A binding site that mixes exposed hydrophobic side chains with charged ones poses a double problem: a partner must cover the first kind closely without burying the second unpaired. The site here lay on a GH36 C-terminal domain-containing protein from Lactiplantibacillus, and the binder was an antibody Fv. All structures and binding outcomes below were computer predictions, not measurements.

Target: MIKYQQLKSTFIKAHFYRLPTTRHVVAWLLVTADKKQAICCYLNGLNSAVKTQHPLPLHYLDAELTYSDSSGNSYTGHQLNTMGIPLKPTNADFTSQLIYLRQS

Starting Fv: VH: EVQLVQSGAEVKKPGESLKISCKASGYTSDDLFIGWVRQMPGKGLEWMGIIFRPIDLPRYSPSFQGQVTISADKSISTAYLQWSSLKASDTAMYYCARLDLLSGSLAYWGQGTLVTVSS VL: DIQMTQSPSSLSASVGDRVTITCQASQDTNDYLNWYQQKPGKAPKLLIYDDDDLATGVPSRFSGSGSGTDFTLTISSLQPEDIATYYCQQSDGGNGITFGQGTKVEIK

Backbone model:
């Protein structure tokens, strides 16, 4: 389990980016200065399971690194920046979700 | 219903410290970002900065970097704005506001905290 | 950082008049523009979001339009309770938020 409150020192100099999204998905990306770690946070609107079928491009990662999420999935930075990260559907309205990515 | 309740008005002298608070209540599970806005007497709204509450990480408008401290205590759903040494020019109304993640707008505002700094 | 310029800085109009306030961004960040109303002695409140969507409880005499860098708030028939200062707002394409300088609306 990731305790996000313990990541403050890692992200103290991180860049905050508002990601290009639709009206039904709002997303932010926090990227460390060396781009080795990131937090994506996003919110789906009401009945958003259909809206989360499209991956969310992250744009600001290092295209040449490989990243892992907390579930063990691996992605290249190029894939995450261009094709995007899969968003999990939820029927919980206005609930934010966090995805922690680290260089693997 | 989302409510942002700010701490009460303050009358201070130059050089004193101050920490004012903004407590979120109601449907607050999604208050990832709380921002602070200054309004000097008779002036417009000035963006001061924002706190990313899950990791207590602030970011400041360039005009306010180094002038104030923005922080949060997630366990009590509270954000803070703090001065180590007040100046008379800090006299103003201070609002907190919650970023609505769907609209990207400041949909919920606190009632304001009037800070008066005079000798 | 973007700059938001509102016009006019203030205006006086009669009850029933059509009022138009403009907001110009220094660059197109491809972000939505929001409008806030601040009545004297009160906290600001969201009036219009996403360029043209009315916030809950806002009368239909308010409307927003525009795109890119040029945006307009219109009050189709000014009422006494519309005495306020109006602010536009956009994100700055990064970590911050930018407000326009405000437009004060008064009744003649």
């Amino acid at each position: 389990m990731i305790k996000y409150q313990q990541l403050k020192s890692t992200f103290i100099k991180a860049h905050f980016y508002r990601l290009p999204t639709t009206r039904h998905v709002v997303a932010w990306l926090l990227v460390t200065a060396d781009k080795k770690q990131a937090i994506c946070c996003y919110l789906n609107g009401l009945n958003s399971a259909v809206k989360t079928q499209h991956p969310l491009p992250l744009h600001y990662l290092d295209a040449e690194l490989t990243y892992s999420d907390s579930s063990g999935n691996s992605y290249t930075g190029h894939q995450l920046n261009t094709m995007g990260i899969p968003l999990k559907p939820t029927n919980a309205d206005f609930t934010s979700q966090l995805i922690y990515l680290r260089q693997s | 219903e989302v409510q942002l309740v700010q701490s009460g008005a303050e009358v201070k002298k130059p050089g004193e410290s101050l920490k004012i608070s903004c407590k979120a209540s109601g449907y607050t599970s999604d208050d990832l970002f709380i921002g602070w806005v200054r309004q000097m007497p008779g002036k417009g709204l000035e963006w001061m900065g924002i706190i990313f509450r899950p990791i207590d990480l602030p970011r400041y408008s360039p005009s306010f970097q180094g002038q104030v401290t923005i922080s949060a205590d997630k366990s009590i759903s509270t954000a803070y704005l703090q001065w180590s040494s007040l100046k008379a020019s800090d006299t103003a109304m201070y609002y907190c506001a919650r970023l609505d993640l769907l609209s990207g707008s400041l949909a919920y505002w606190g009632q304001g905290t009037l800070v008066t700094v005079s000798s | 950082d973007i700059q938001m310029t509102q016009s006019p800085s203030s205006l006086s109009a009669s009850v029933g008049d059509r009022v138009t306030i403009t907001c110009q961004a220094s660059q197109d960040t491809n972000d939505y523009l929001n409008w806030y109303q601040q009545k004297p002695g009160k906290a600001p409140k969201l009036l219009i979001y996403d360029d043209d969507d009315l916030a809950t409880g806002v009368p239909s005499r308010f409307s927003g339009s525009g795109s890119g860098t040029d945006f307009t708030l219109t009050i189709s028939s000014l009422q006494p309770e519309d005495i306020a200062t109006y602010y536009c707002q956009q994100s700055d394409g990064g970590n911050g938020i930018t407000f326009g300088q405000g437009t004060k609306v008064e009744i003649k």

Numbering ran sequentially along each chain, not by an antibody scheme. Binder residues are marked heavy or light, and all others belong to the target. At the start, the heavy loops covered a strand surface containing Phe16, Trp28, Cys41 and Leu43 and reached the helix bearing Tyr4 and Lys8, while the light chain met Arg18 and Arg23. Each mutant was built on the template, meaning the best design so far.

With heavy Leu101 to Pro, predicted affinity came out ahead of the starting template. This CDR-H3 position kept its contact with Leu43 and gave up Val26, while the salt bridge to Arg18 passed from light Asp31 to light Asp50. Proline restricts the backbone and may have steadied the loop. The mutation was kept.

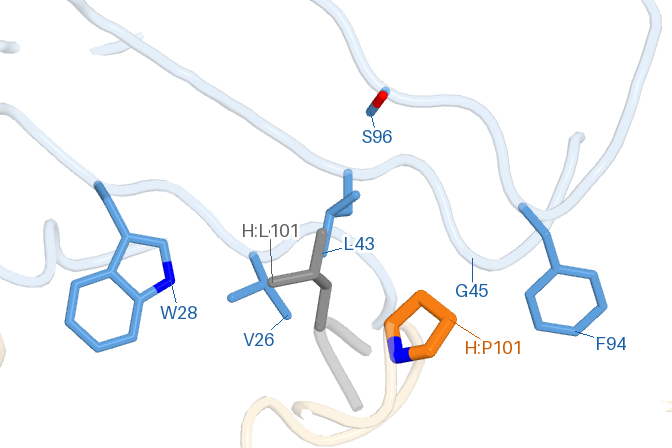
Heavy Leu101 to Pro near target Val26 and Leu43, with the old side chain gray, the new one orange and target residues blue. In every panel, a dashed line is a polar contact in that particular model; the text goes by what most predictions agree on, which may be fewer bonds.

Next to the template, a mutant combining heavy Leu32 to Lys, Pro54 to Met and Leu99 to Tyr was predicted to bind far worse. The original residues had lain against Cys41 and Ser96, Leu98, and Trp28, respectively. No reliable complex emerged. Charge or extra bulk on this hydrophobic surface could have been responsible.

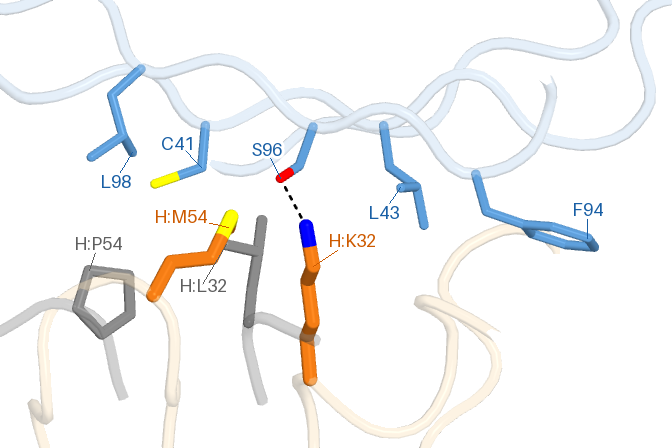
Heavy Leu32 to Lys and Pro54 to Met near target Cys41, Ser96 and Leu98.

Light Tyr32 to Phe sent predicted affinity down. The CDR-L1 tyrosine had rested against Arg18, and the mutant could not be placed with confidence. Only a hydroxyl was removed, and the contacts did not explain its effect.

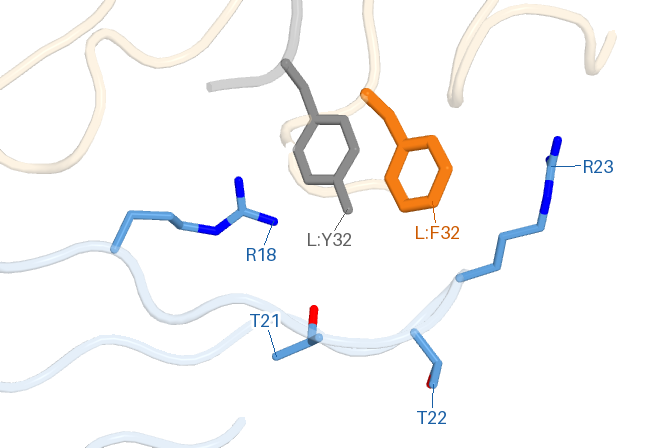
Light Tyr32 to Phe near target Arg18 and Arg23.

Grafting heavy Phe52 to Leu onto the template loosened its modelled grip. The CDR-H2 ring had spanned Phe16, Leu30, Ile39 and Cys41. The mutant's pose was uncertain, but a smaller, branched side chain probably could not cover so broad a patch.

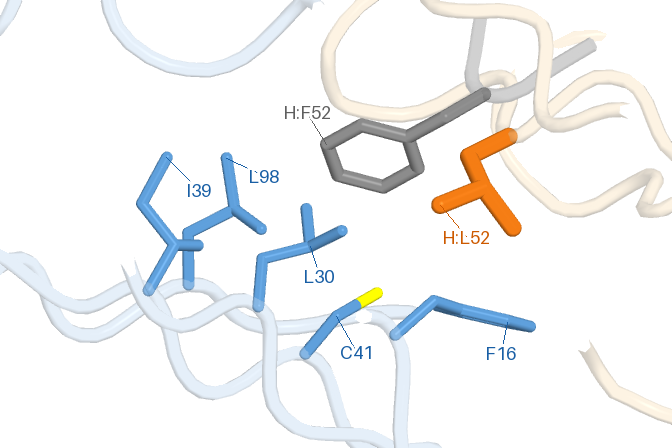
Heavy Phe52 to Leu among target Phe16, Leu30, Ile39 and Cys41.

Heavy Leu102 to Glu made the binder more potent in the model. In CDR-H3, contact with Gly45 and Phe94 gave way to a hydrogen bond with the backbone of Leu46. An exposed loop backbone offers polar partners that leucine cannot use, which may explain the gain. This became the template.

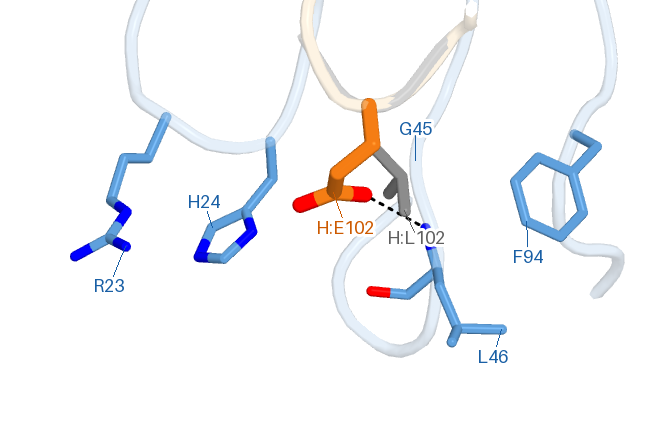
Heavy Leu102 to Glu near target Gly45, Leu46 and Phe94.

The computed affinity of a mutant carrying heavy Tyr27 to Arg, light Tyr32 to Phe and light Asn95 to Pro came out ahead. Heavy Arg27 reached Phe94, where tyrosine had made no lasting contact, and nearby heavy Ser29 gained hydrogen bonds to Ser96. Light Phe32 let go of Arg18, and light position 95 traded a glancing contact with Phe16 for one with Trp28. All three were carried forward, including the phenylalanine that had fared worse alone: either its context mattered or its companions outweighed it.

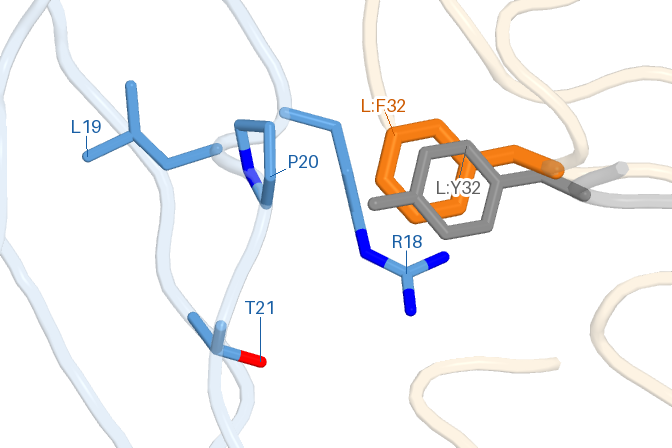
Light Tyr32 to Phe beside target Arg18, Pro20 and Thr21.

Compared with this template, heavy Pro54 to Phe was predicted to bind worse. The new CDR-H2 ring added Tyr4, Ile39 and Cys41 to proline's contact with Leu98. However, heavy Phe52 lost Cys41 and heavy Ser29 lost its bonds to Ser96, suggesting that the ring made room by displacing its neighbours.

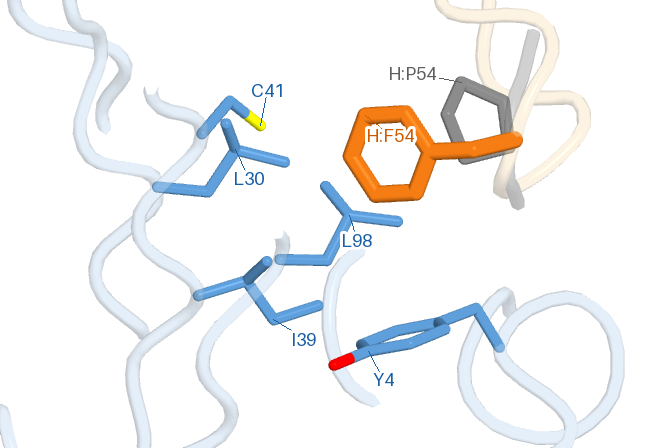
Heavy Pro54 to Phe among target Tyr4, Ile39, Cys41 and Leu98.

Heavy Arg27 to Gly lowered predicted affinity. The contact with Phe94 vanished, along with the hydrogen bonds from heavy Ser29 to Phe94 and Ser96. Arginine's long side chain can lie across an aromatic ring, and it seemed to anchor this end of CDR-H1.

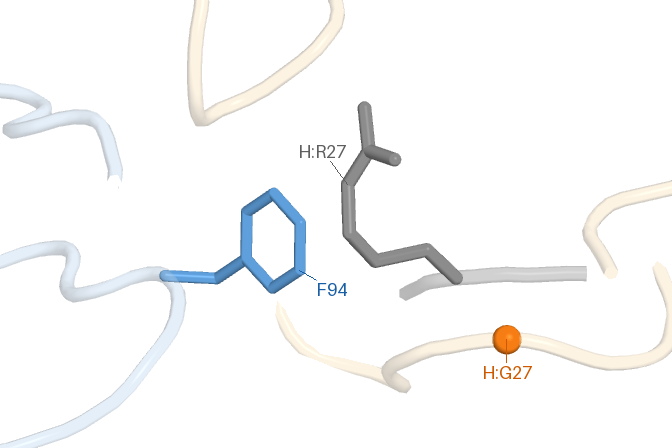
Heavy Arg27 to Gly beside target Phe94.

Introducing heavy Ile55 to Trp greatly loosened the modelled grip. Isoleucine had fitted among Tyr4, Phe11 and Ile39, where helix met strand. No dependable pose was found, and the indole was probably too large for that space.

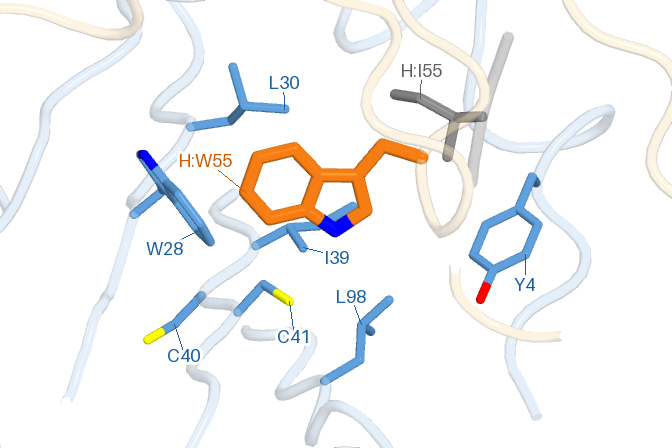
Heavy Ile55 to Trp near target Tyr4, Leu30 and Ile39.

Heavy Arg27 to Leu, Pro54 to Thr and Ile55 to Tyr together left the binder far less potent in the model, with no trustworthy pose. They disturbed the residues facing Phe94, Leu98 and the Tyr4 pocket at once. Crowding by another aromatic at heavy 55 was plausible but not isolated.

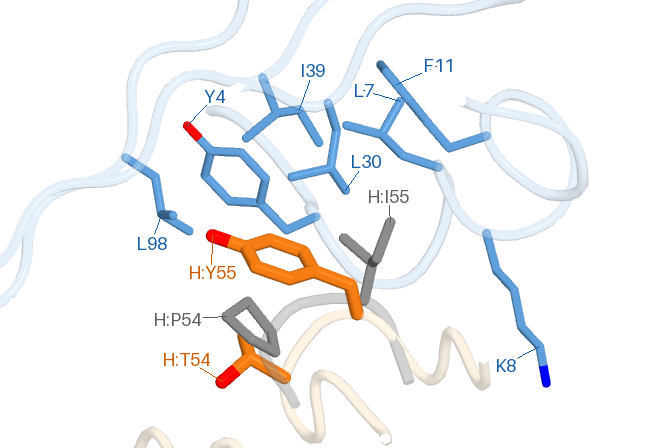
Heavy Pro54 to Thr and Ile55 to Tyr, laid onto the template's pose, near target Tyr4, Phe11 and Leu98.

With heavy Asp31 to Ile and Leu99 to His, computed affinity surpassed the template's. Heavy position 31 made no steady contact before or after, whereas heavy His99 in CDR-H3 kept Trp28 and added Leu43, as a flat ring might. Heavy Asp56 gained a hydrogen bond to Gln5, which framework heavy Lys74 also touched. The bonds from heavy Ser29 disappeared, so they were apparently dispensable. Both mutations were kept, and neither could be credited alone.

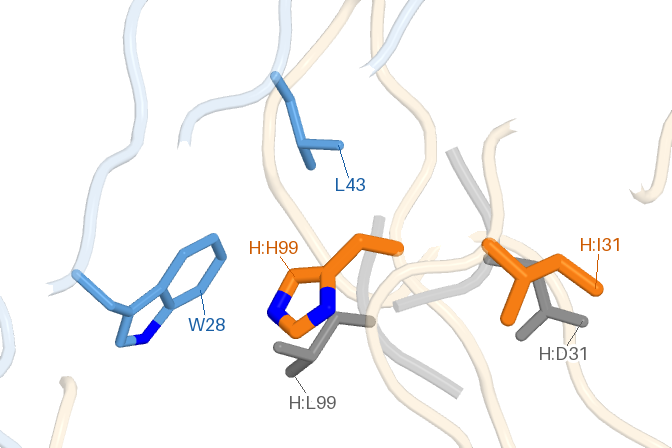
Heavy Asp31 to Ile and Leu99 to His, shown with target Trp28 and Leu43.

Beside the new template, heavy Arg53 to Asn with light Gly94 to His was predicted to bind far worse. Heavy position 53 lost its backbone hydrogen bond to Gln5. The CDR-L3 glycine had grazed Phe16, Tyr17, Arg18 and Trp28, but histidine met His15 instead and the whole pose shifted. There may have been no room for a side chain there.

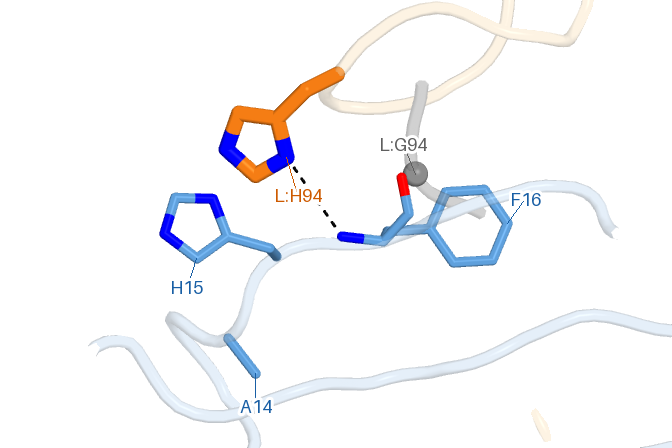
Light Gly94 to His near target Ala14, His15 and Phe16, with the template laid onto the mutant's pose.

Heavy Leu32 to Asn with Arg53 to Gln brought predicted affinity down. The CDR-H1 leucine had nestled among Trp28, Cys41, Leu43 and Ser96, and asparagine held none of them, as might be expected of a short polar group. Heavy position 53 again lost Gln5, so either mutation could have contributed.

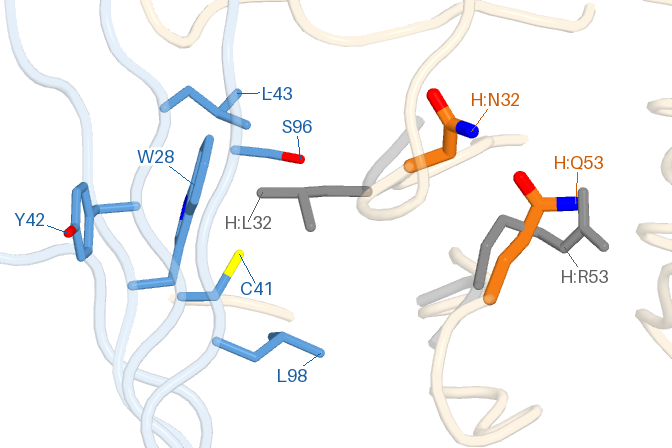
Heavy Leu32 to Asn and Arg53 to Gln, shown with target Trp28, Cys41, Leu43 and Ser96.

Placing light Pro95 to Val on the template left its modelled grip about the same. Both residues lay against Phe16, suggesting that either small nonpolar side chain would serve. The template retained proline.

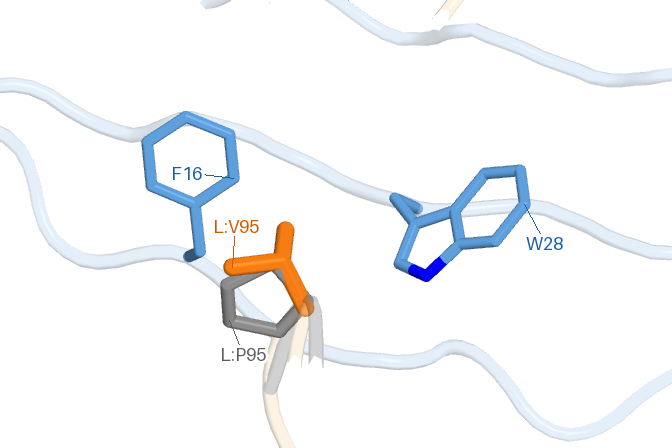
Light Pro95 to Val near target Phe16 and Trp28.

Heavy Phe33 to Met, heavy His99 to Leu and light Asp53 to Ser rendered the binder less potent in the prediction. Methionine preserved the contacts with Phe16 and Trp28, but heavy position 99 lost Leu43. In CDR-L2, serine gave up a salt bridge to Arg23 and a hydrogen bond to His24. The cost could not be apportioned.

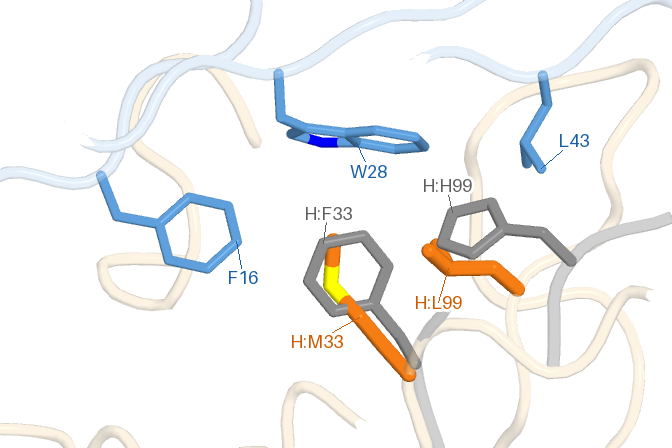
Heavy Phe33 to Met and His99 to Leu near target Phe16, Trp28 and Leu43.

For heavy Ser29 to Ala, heavy Ile55 to Arg and light Pro95 to Ser, computed affinity fell far behind, and no credible pose remained. The original serine had no lasting contact, the isoleucine had touched Tyr4 and Lys8, and the proline Phe16. A long cation beside Lys8 was a likely, though unproven, cause.

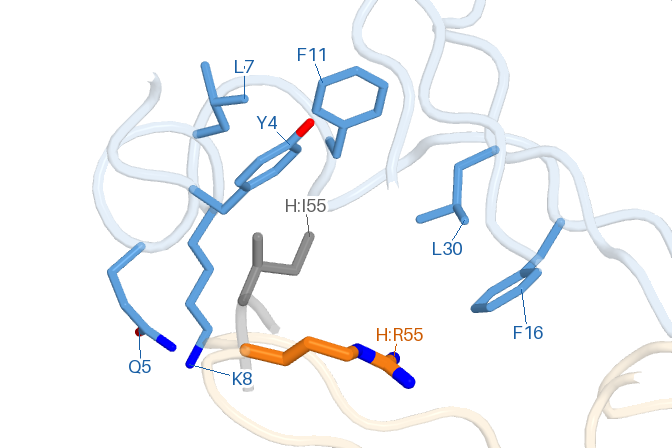
Heavy Ile55 to Arg, laid onto the template's pose, near target Tyr4, Lys8 and Phe11.

Relative to the template, heavy Gly104 to Asp was predicted to bind worse. Where the CDR-H3 glycine had only brushed Val26, aspartate pressed against it and formed a salt bridge with Arg18. Meanwhile heavy His99 lost Leu43 and heavy Asp56 lost its bond to Gln5. The new ion pair apparently did not repay the disturbance.

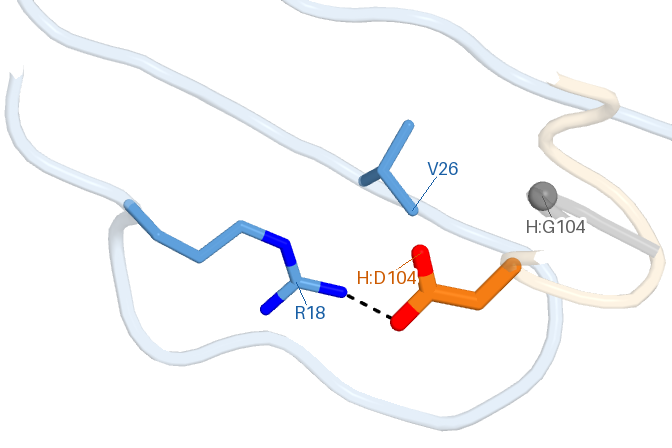
Heavy Gly104 to Asp near target Arg18 and Val26.

The best design was therefore the template formed when heavy Ile31 and His99 entered. It also carried heavy Arg27, Pro101 and Glu102 and light Phe32 and Pro95. It was predicted to bind far better than the starting Fv, with a confidently modelled interface.

Final Fv: VH: EVQLVQSGAEVKKPGESLKISCKASGRTSDILFIGWVRQMPGKGLEWMGIIFRPIDLPRYSPSFQGQVTISADKSISTAYLQWSSLKASDTAMYYCARHDPESGSLAYWGQGTLVTVSS VL: DIQMTQSPSSLSASVGDRVTITCQASQDTNDFLNWYQQKPGKAPKLLIYDDDDLATGVPSRFSGSGSGTDFTLTISSLQPEDIATYYCQQSDGGPGITFGQGTKVEIK

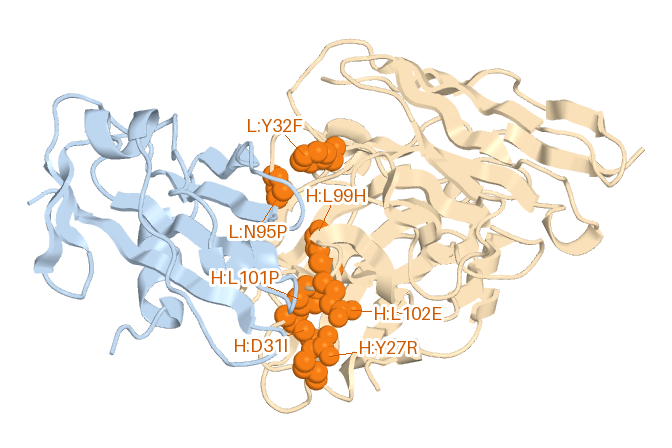
The final complex, with the target pale blue, the binder pale orange and side chains differing from the start as orange spheres.

Overall, the predictions favored a closely fitted hydrophobic centre: heavy Leu32, Phe33 and Phe52 over Phe16, Trp28, Leu30 and Cys41, with heavy His99 and Pro101 against Leu43. Toward the helix they preferred compact residues, heavy Pro54 and Ile55, while light 95 accepted proline or valine against Phe16.

Around the rim, the favored design used polar side chains. Heavy Arg27 and Glu102 met Phe94, heavy Asp56 bonded to Gln5, and light Asp31, Asp52 and Asp53 paired with Arg18 and Arg23. The predictions argued against aromatic bulk at heavy 54 or 55, leucine at heavy 52, glycine at heavy 27 and aspartate at heavy 104. Less certainly, since these came only in combinations, they disfavored polar residues at heavy 32 and changes at heavy Arg53 or light Gly94. In these models, an added contact was no guarantee of a gain, and the fit of the surrounding residues seemed to matter as much.